A binder for this site on a bacterial HEAT repeat domain-containing protein has to satisfy two kinds of surface at once. The helices mix leucine and alanine with long polar side chains, while the neighbouring loops expose serine, threonine, aspartate and bare backbone, which are costly to bury without hydrogen-bond partners.

The target sequence is: MKQSKQPEGLISVLLDSTAEFGDRHDAAMDLAAYDEPAAEQALLRIALDMSSDGELADEAGHSLWETWRRKGRHDADLVARMHPEARKFFEKPSLS

The starting antibody Fv is: VH: EVQLVESGGGLVKPGGSLKLSCAASGFTFSDLNMSWVRQTPEKRLEWVAMIRHDGSKKYYPDSVKGRFTISRDNAKNTLYLQMSSLRSEDTAMYYCARDKFSGTLGYWGQGTLVTVSS VL: DIQMTQSPASQSASLGESVTITCLASQTIFIFVAWYQQKPGKSPQLLIYATSLLVDGVPSRFSGSGSGTKFSFKISSLQAEDFVSYYCQQSLLNPLTFGGGTKLEIK

Structure prediction before any mutation:
Amino acid sequence: MKQSKQPEGLISVLLDSTAEFGDRHDAAMDLAAYDEPAAEQALLRIALDMSSDGELADEAGHSLWETWRRKGRHDADLVARMHPEARKFFEKPSLS
Amino acid sequence: EVQLVESGGGLVKPGGSLKLSCAASGFTFSDLNMSWVRQTPEKRLEWVAMIRHDGSKKYYPDSVKGRFTISRDNAKNTLYLQMSSLRSEDTAMYYCARDKFSGTLGYWGQGTLVTVSS
Amino acid sequence: DIQMTQSPASQSASLGESVTITCLASQTIFIFVAWYQQKPGKSPQLLIYATSLLVDGVPSRFSGSGSGTKFSFKISSLQAEDFVSYYCQQSLLNPLTFGGGTKLEIK
């Protein structure tokens, strides 16, 4: 199906388990630029999924962290539920 | 074309065991997470197992945990569900289903009927 | 576990009318609801995912909306083949859970 508008096209690719992995990875990266709630929620869906491929969870987590930093968003309960490869971006360093 | 064909259903007494199979074709089976979903006689849909594409993770609801084991043989393009300690409430049509949109099941087989009756 | 409460359990309507089916989630699932159609004697077929994104080939008379805990599925301009059963599903967290279904019957 033709993609009519971003970020819907990127969301569709990211969520599509049958899409090429490189396309999904690029979609996870590109979604960081969007402020629409659906973009953040798609990244979060991948980050919360313990069955995600580690590289995809890593990219989704990084993009989600960028989005939350930009928006000033914090959510410790969601971070605690994340795939380890995504969660690492949200774990603050202890006082070093 | 994508095909999922379940087999191995039948009549079994409570406490018994069955092993269901699902033959997959028309896609790269080893790339995709797979699930078993059952439909009760009351037409309720219940997810009963999921396995990661490489077999590394398996997930079950509490209702079947400890009694059902999902597995896959990626060399044979086959998904399995080993069911044990069967109960009458396990009576259902069992579908194998392919993940499509992260937690949504984009393709379902035709089902195989399991009847647990004394 | 996330409970999905689907209503109504059954609905009558005439050809050409519109119907709306509702699902309530017991906690936020953000946008992660899917909708399935099941014809008698057949397995379910996915129509909509992520609240409102149509699977390729699904007619535009099917639509979805909502967020958080309340979601709606609408069929506009009902066709004869639409008088079958429909299910919602939350796709956010394991265990994946389904609504109880809605049987749509022709008046």
């Amino acid at each position: 199906m033709k993609q009519s508008k971003q970020p819907e096209g990127l969301i569709s690719v990211l969520l599509d388990s049958t899409a090429e992995f490189g396309d999904r990875h690029d979609a996870a990266m590109d979604l960081a630029a969007y402020d629409e709630p659906a973009a953040e929620q798609a990244l979060l869906r991948i980050a919360l999924d313990m069955s995600s491929d580690g590289e995809l969870a890593d990219e989704a987590g990084h993009s989600l962290w960028e989005t939350w930093r930009r928006k000033g968003r914090h959510d410790a309960d969601l971070v605690a539920r994340m795939h380890p490869e995504a969660r690492k971006f949200f774990e603050k360093p202890s006082l070093s | 074309e994508v095909q999922l064909v379940e087999s191995g259903g039948g009549l079994v007494k409570p406490g018994g065991s069955l092993k269901l199979s699902c033959a997959a074709s028309g896609f790269t089976f080893s790339d995709l997470n797979m699930s078993w979903v059952r439909q009760t006689p009351e037409k309720r849909l219940e997810w009963v197992a999921m396995i990661r594409h490489d077999g590394s993770k398996k997930y079950y609801p509490d209702s079947v945990k400890g009694r059902f084991t999902i597995s896959r043989d990626n060399a044979k393009n086959t998904l399995y569900l080993q069911m044990s300690s069967l109960r009458s409430e396990d009576t259902a049509m069992y579908y194998c289903a392919r993940d499509k949109f992260s937690g949504t099941l984009g393709y379902w087989g035709q089902g195989t009927l399991v009847t647990v009756s004394s | 576990d996330i409970q999905m409460t689907q209503s109504p359990a059954s609905q009558s309507a005439s050809l050409g009318e519109s119907v709306t089916i509702t699902c309530l989630a017991s906690q936020t699932i953000f946008i992660f609801v899917a909708w399935y159609q099941q014809k008698p004697g057949k397995s379910p077929q996915l129509l909509i995912y992520a609240t409102s994104l149509l699977v390729d080939g699904v007619p535009s008379r099917f639509s979805g909306s909502g967020s958080g805990t309340k979601f709606s599925f609408k069929i506009s301009s009902l066709q004869a083949e639409d008088f079958v059963s429909y299910y919602c599903q939350q796709s956010l967290l394991n265990p994946l859970t389904f609504g109880g279904g809605t049987k749509l019957e022709i008046k």

Numbering runs sequentially along each chain, with no antibody scheme applied. All structures and binding effects here are computed, and none is measured. Each variant is built on and compared with the working design, meaning the best so far.

The first replacement is light-chain F30V, in CDR-L1, where the phenylalanine lies against target Q41, L44 and L78. Predicted affinity falls sharply, and no reliable complex emerges. Valine is probably too short to cover this helical patch.

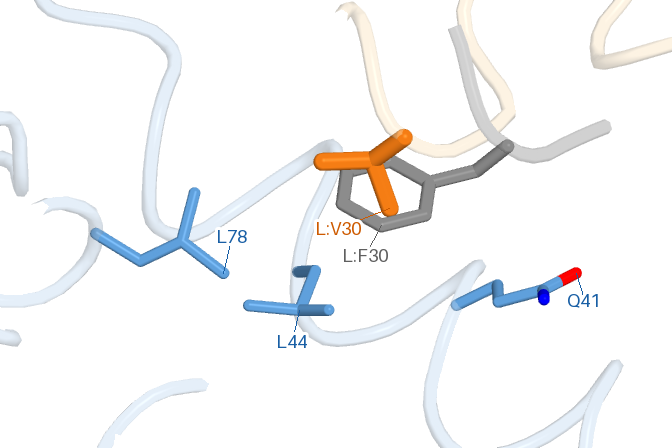
Light-chain F30V near target Q41, L44 and L78, with the old side chain gray, the new one orange and target residues blue. Only one of the repeated predictions is pictured each time, with dashes for its possible hydrogen bonds; a bond that most other predictions lack is treated as absent in the text.

Next comes heavy-chain S102A + light-chain F30Y. S102, in CDR-H3, hydrogen-bonds to the backbone of target L15 and contacts R45, while F30 covers the patch just described. The pair is predicted to bind much better and becomes the working design. A102 keeps the backbone bonds and the packing on R45, so the serine hydroxyl looks dispensable. Y30 keeps a ring on Q41 and L44 but leaves L78. The gain cannot be divided between them.

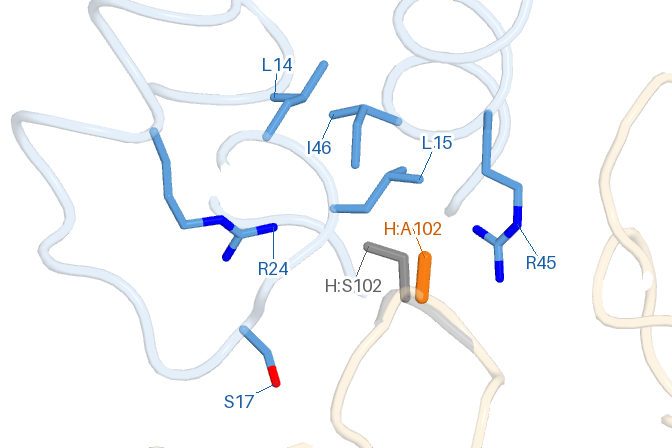
Heavy-chain S102A near target L15, S17 and R45.

Heavy-chain D99E lengthens a CDR-H3 residue whose backbone bonds to target S17. This is expected to hurt badly. E99 finds no lasting contact, the binder shifts, and heavy-chain L32 and R52 lose hold of target S17 and S51, respectively. The longer acid may not fit beside the loop.

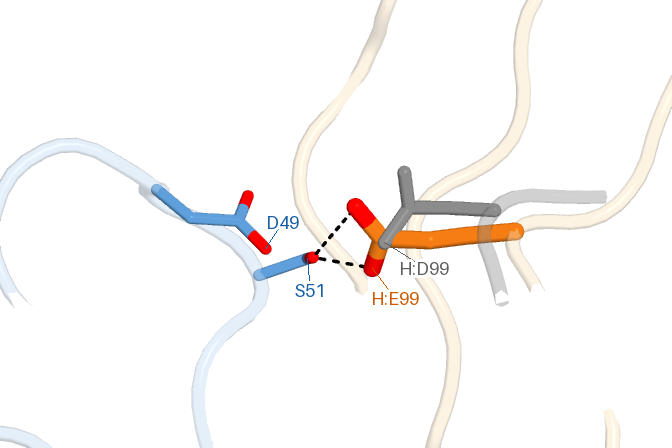
Heavy-chain D99E with target D49 and S51, the old binder superposed on the new pose.

In light-chain F32T + L92Y, F32 starts out against target L15, Q41 and R45, while L92, in CDR-L3, only grazes R45. The variant is predicted to be strongly deleterious, with no dependable binding mode. Losing a ring that bridges two helices is a plausible cause, though the tyrosine may contribute.

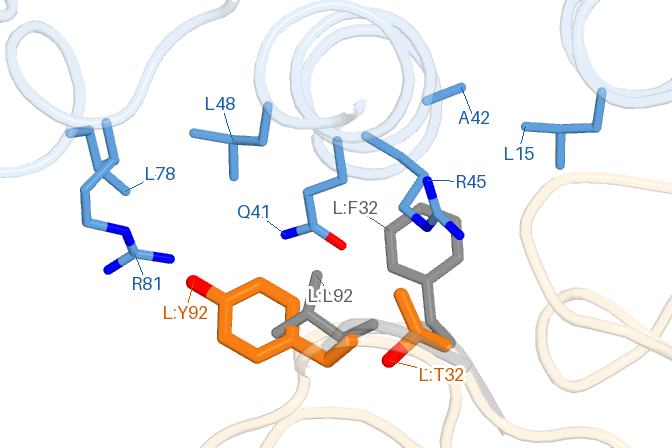
Light-chain F32T + L92Y overlaid on the earlier pose, near target L15, Q41 and R45.

Heavy-chain R52T alters a CDR-H2 arginine that rests on target S51 and bonds to its backbone. Predicted affinity falls steeply, and the binder has no convincing placement. Threonine presumably cannot reach that backbone.

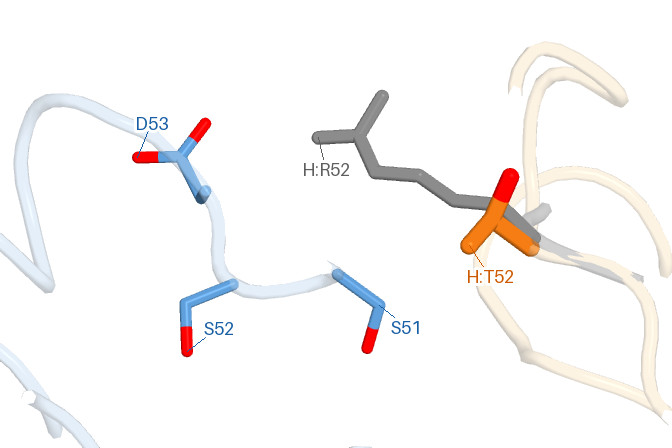
Heavy-chain R52T overlaid on the earlier pose, beside target S51, S52 and D53.

Light-chain Y30F + I31L changes neighbours: Y30 touches target Q41 and L44, and I31 touches A38 and Q41. The result is predicted to bind worse. F30 regains L78, and L31 keeps the packing while adding a backbone bond to Q41, so the contacts do not explain the decline.

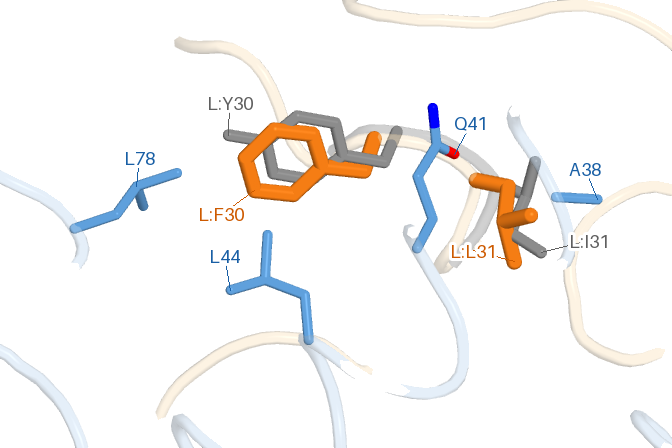
Light-chain Y30F + I31L with target A38, Q41, L44 and L78.

Heavy-chain F101H swaps the CDR-H3 ring that sits on target D16. It is expected to hurt a great deal. Histidine still touches D16, so the contacts offer little explanation, but a smaller, more polar ring may be harder to bury here.

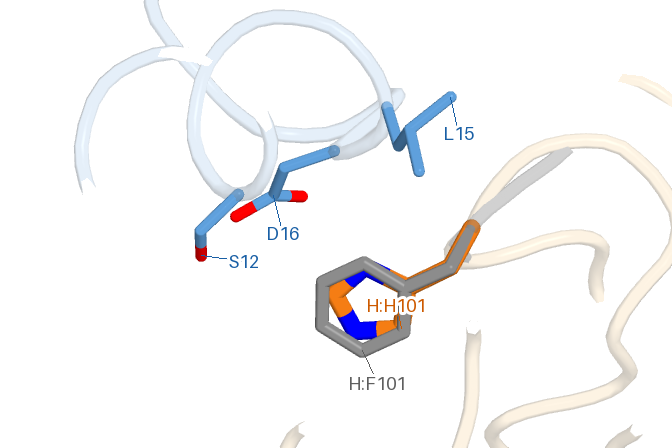
Heavy-chain F101H near target S12, L15 and D16.

Heavy-chain D99G removes the side chain from the residue whose backbone bonds to target S17. Predicted affinity rises, and the glycine is carried forward. G99 hardly meets S17, but heavy-chain K100 now packs on target D16 and heavy-chain F101 reaches L15, while a few contacts shift elsewhere. Together with the glutamate result, this suggests that less bulk or less negative charge lets CDR-H3 settle.

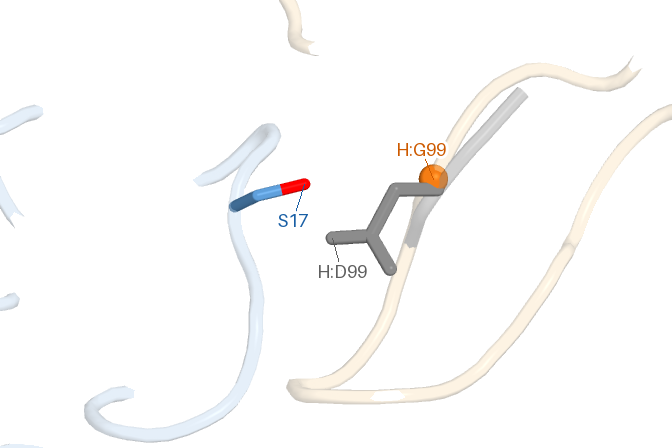
Heavy-chain D99G beside target S17.

Heavy-chain R98V + light-chain Y30D replaces an arginine that brushes target T18 and the ring on Q41 and L44. The combination is predicted to be highly deleterious and yields no trustworthy complex. Aspartate should suit a leucine surface poorly, but R98 could also be supporting CDR-H3.

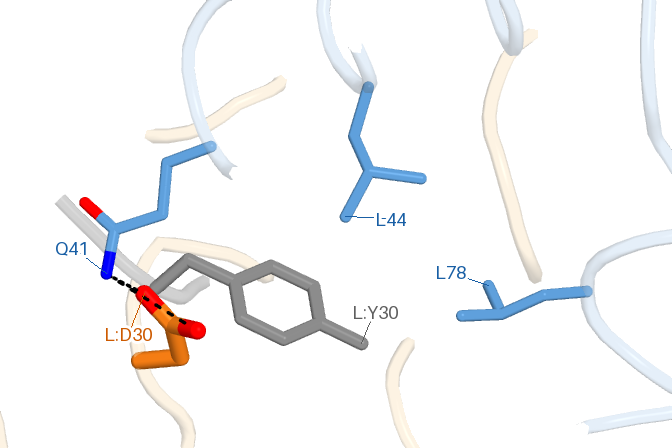
Light-chain Y30D near target Q41, L44 and L78.

In heavy-chain D31S + K57I, D31 of CDR-H1 has no persistent target contact, and K57 of CDR-H2 bonds to the backbone of target M50. This pair is expected to help, and both join the working design. S31 remains off the target, while I57 trades the hydrogen bond for packing on S51. Nonpolar cover for that loop may be useful, although removing an acid near an acidic target could matter too.

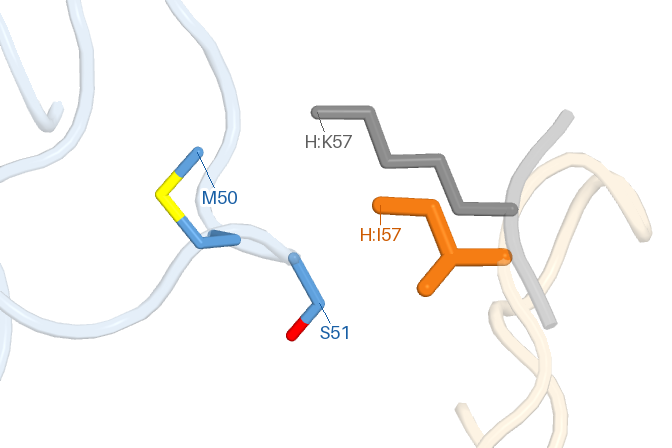
Heavy-chain K57I beside target M50 and S51.

Light-chain Y30S takes the ring off target Q41 and L44. The variant is predicted to bind far worse. Serine touches and hydrogen-bonds to Q41 but misses L44, and light-chain I31 loses its backbone bond to Q41. The new polar contact apparently cannot make up for the lost coverage.

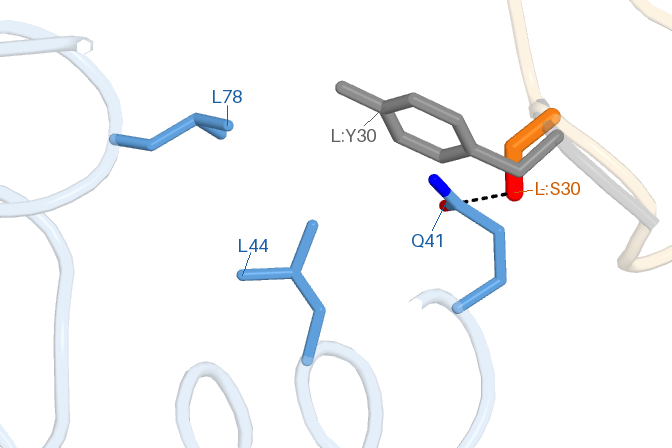
Light-chain Y30S with target Q41, L44 and L78.

Heavy-chain L32Y + light-chain F32D changes the leucine on target S17 and T18 and the phenylalanine on L15, Q41 and R45. Predicted affinity falls heavily, with no credible docking. Aspartate could in principle pair with R45, but it gives up the ring's broad surface. The tyrosine might also crowd the target loop.

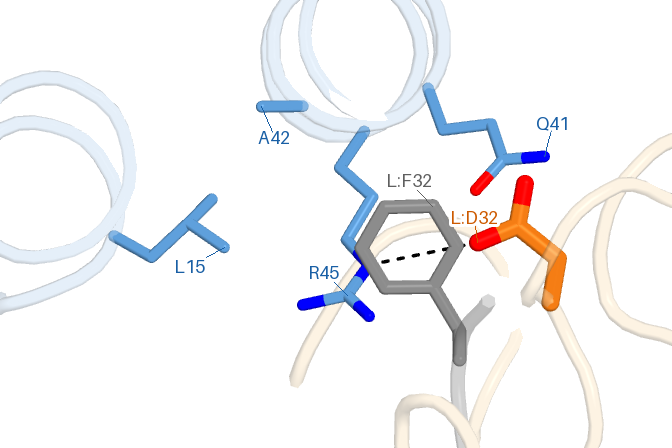
Light-chain F32D near target L15, Q41, A42 and R45.

Heavy-chain K100P + F101L edits the centre of CDR-H3. K100 forms a salt bridge with target D16, backbone bonds with S17 and a hydrogen bond to T18, while F101 covers L15 and D16. The pair is expected to hurt severely, and the binding mode becomes uncertain. Proline has no backbone NH and restricts loop shape, so it may break the pairing with S17, on top of any cost from the leucine.

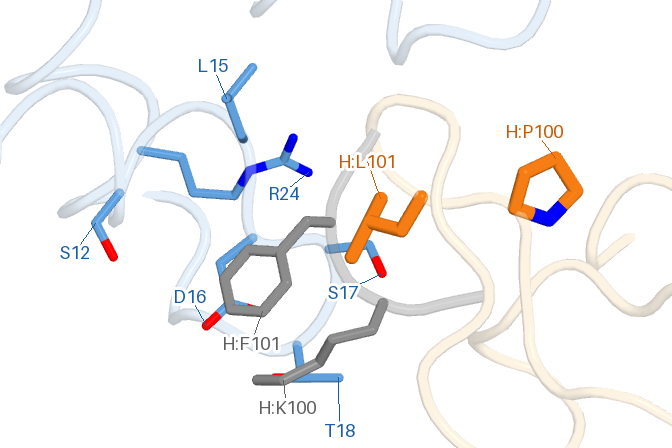
Heavy-chain K100P + F101L overlaid on the earlier pose, near target L15, D16, S17 and T18.

Light-chain Y30I + Y49W involves the ring on target Q41 and L44 and a framework tyrosine that touches and hydrogen-bonds to S12. It is predicted to be deleterious. I30 keeps both partners, and W49 packs on S12 and L15 without the hydrogen bond. Heavy-chain N33, R52 and F101 also lose contacts, so the new shapes may disturb the overall seating.

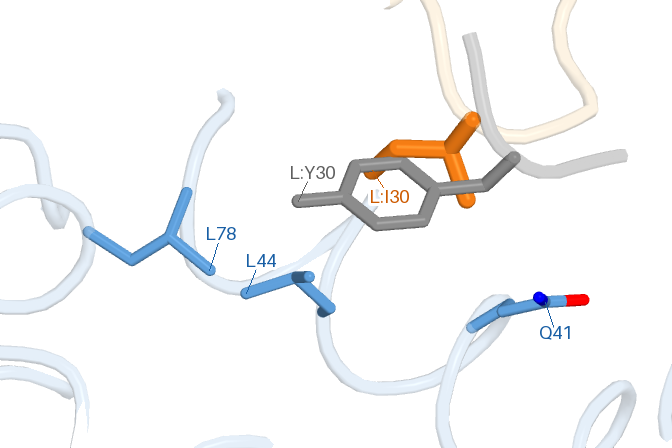
Light-chain Y30I near target Q41, L44 and L78.

Heavy-chain F101L is then tried alone, replacing the ring on target L15 and D16. Predicted affinity falls. Leucine retains only D16, and light-chain Y49 and heavy-chain L32 lose target S12 and S17, respectively. With the histidine result, this suggests a need for both ring size and nonpolar character. The milder outcome also implicates proline in the earlier pair.

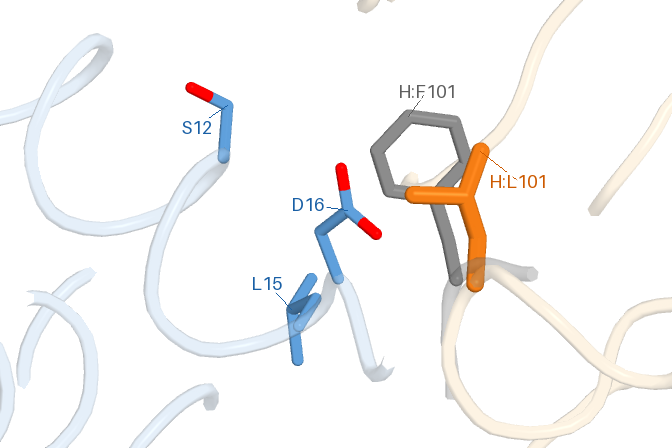
Heavy-chain F101L with target S12, L15 and D16.

In light-chain I31E + L92V, I31 lies on target A38 and Q41, with a backbone bond to the latter, and L92 skims R45. The variant is predicted to bind much worse and has no well-defined placement. Burying a charge against A38 is a likely penalty, though the valine is not tested separately.

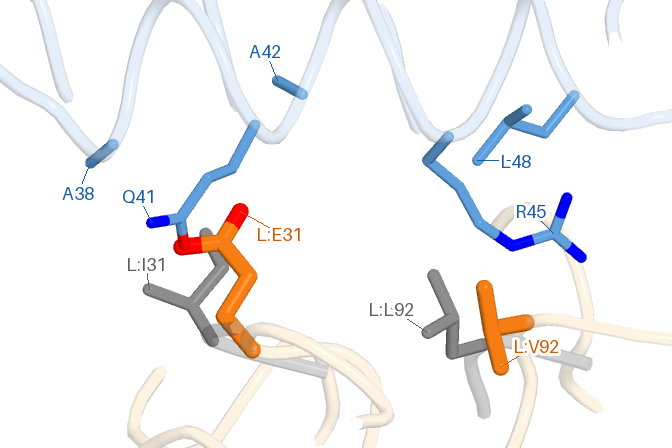
Light-chain I31E + L92V near target A38, Q41 and R45.

Heavy-chain K100Y replaces the lysine that engages target D16, S17 and T18. It is predicted to be neutral, and lysine stays. Tyrosine loses the salt bridge and the T18 hydrogen bond, but packs on D16 and T18 and preserves the backbone bonds to S17. The backbone pairing seems to matter more than the charge.

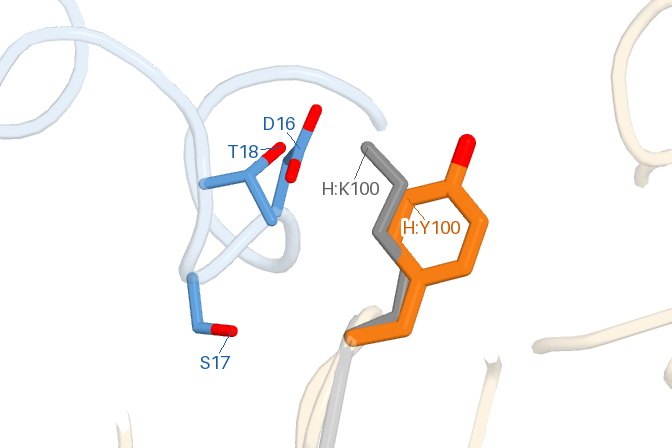
Heavy-chain K100Y with target D16, S17 and T18.

Light-chain Y49V + L92Y changes the tyrosine bonded to target S12 and the leucine at the edge of R45. This is expected to hurt substantially. V49 loses steady contact, while Y92 packs on target L48 and bonds to R45 through its backbone, and light-chain L93 reaches R81. These additions may fail to offset the loss at S12, or Y92 may carry its own cost.

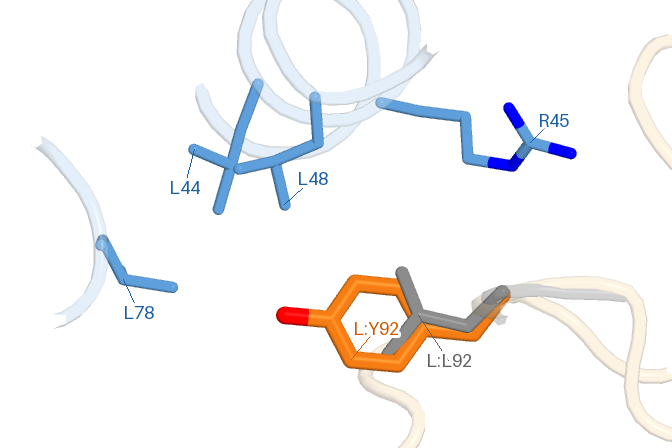
Light-chain L92Y near target L44, R45, L48 and L78.

The best design overall carries heavy-chain D31S + K57I + D99G + S102A and light-chain F30Y. It is predicted to bind far better than the start, with a confidently modelled interface.

Its sequence is: VH: EVQLVESGGGLVKPGGSLKLSCAASGFTFSSLNMSWVRQTPEKRLEWVAMIRHDGSIKYYPDSVKGRFTISRDNAKNTLYLQMSSLRSEDTAMYYCARGKFAGTLGYWGQGTLVTVSS VL: DIQMTQSPASQSASLGESVTITCLASQTIYIFVAWYQQKPGKSPQLLIYATSLLVDGVPSRFSGSGSGTKFSFKISSLQAEDFVSYYCQQSLLNPLTFGGGTKLEIK

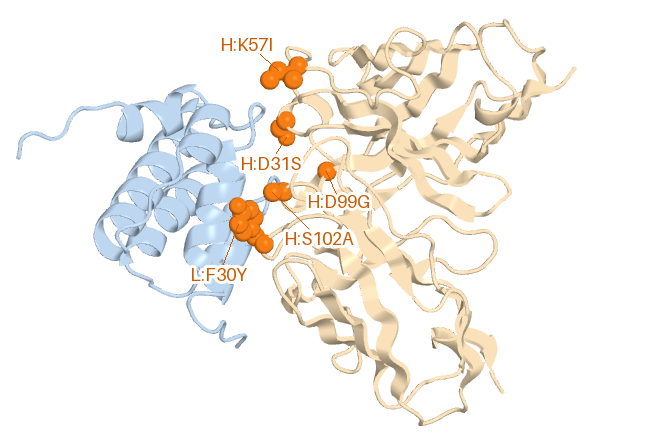
The final complex, with the target pale blue, the binder pale orange and side chains that differ from the start shown as orange spheres.

On the target's helices, the predictions favor broad side chains from the light chain: an aromatic at 30 over Q41 and L44, isoleucine at 31 against A38, phenylalanine at 32 across L15, Q41 and R45, and tyrosine at 49 on S12. The evidence is firmest at 30, since the others change only in pairs.

Along the target's L15 to T18 stretch, they favor a heavy-chain CDR-H3 that pairs backbone to backbone, with glycine at 99, lysine or tyrosine at 100, phenylalanine at 101 and a small residue at 102. At target S51, they favor the long hydrogen-bond donor of heavy-chain R52, with I57 a plausible nonpolar partner.

The replacements to avoid on these predictions are small or acidic residues at light-chain 30 to 32, a longer acid at heavy-chain 99, proline at heavy-chain 100, and smaller or more polar substitutes for heavy-chain F101.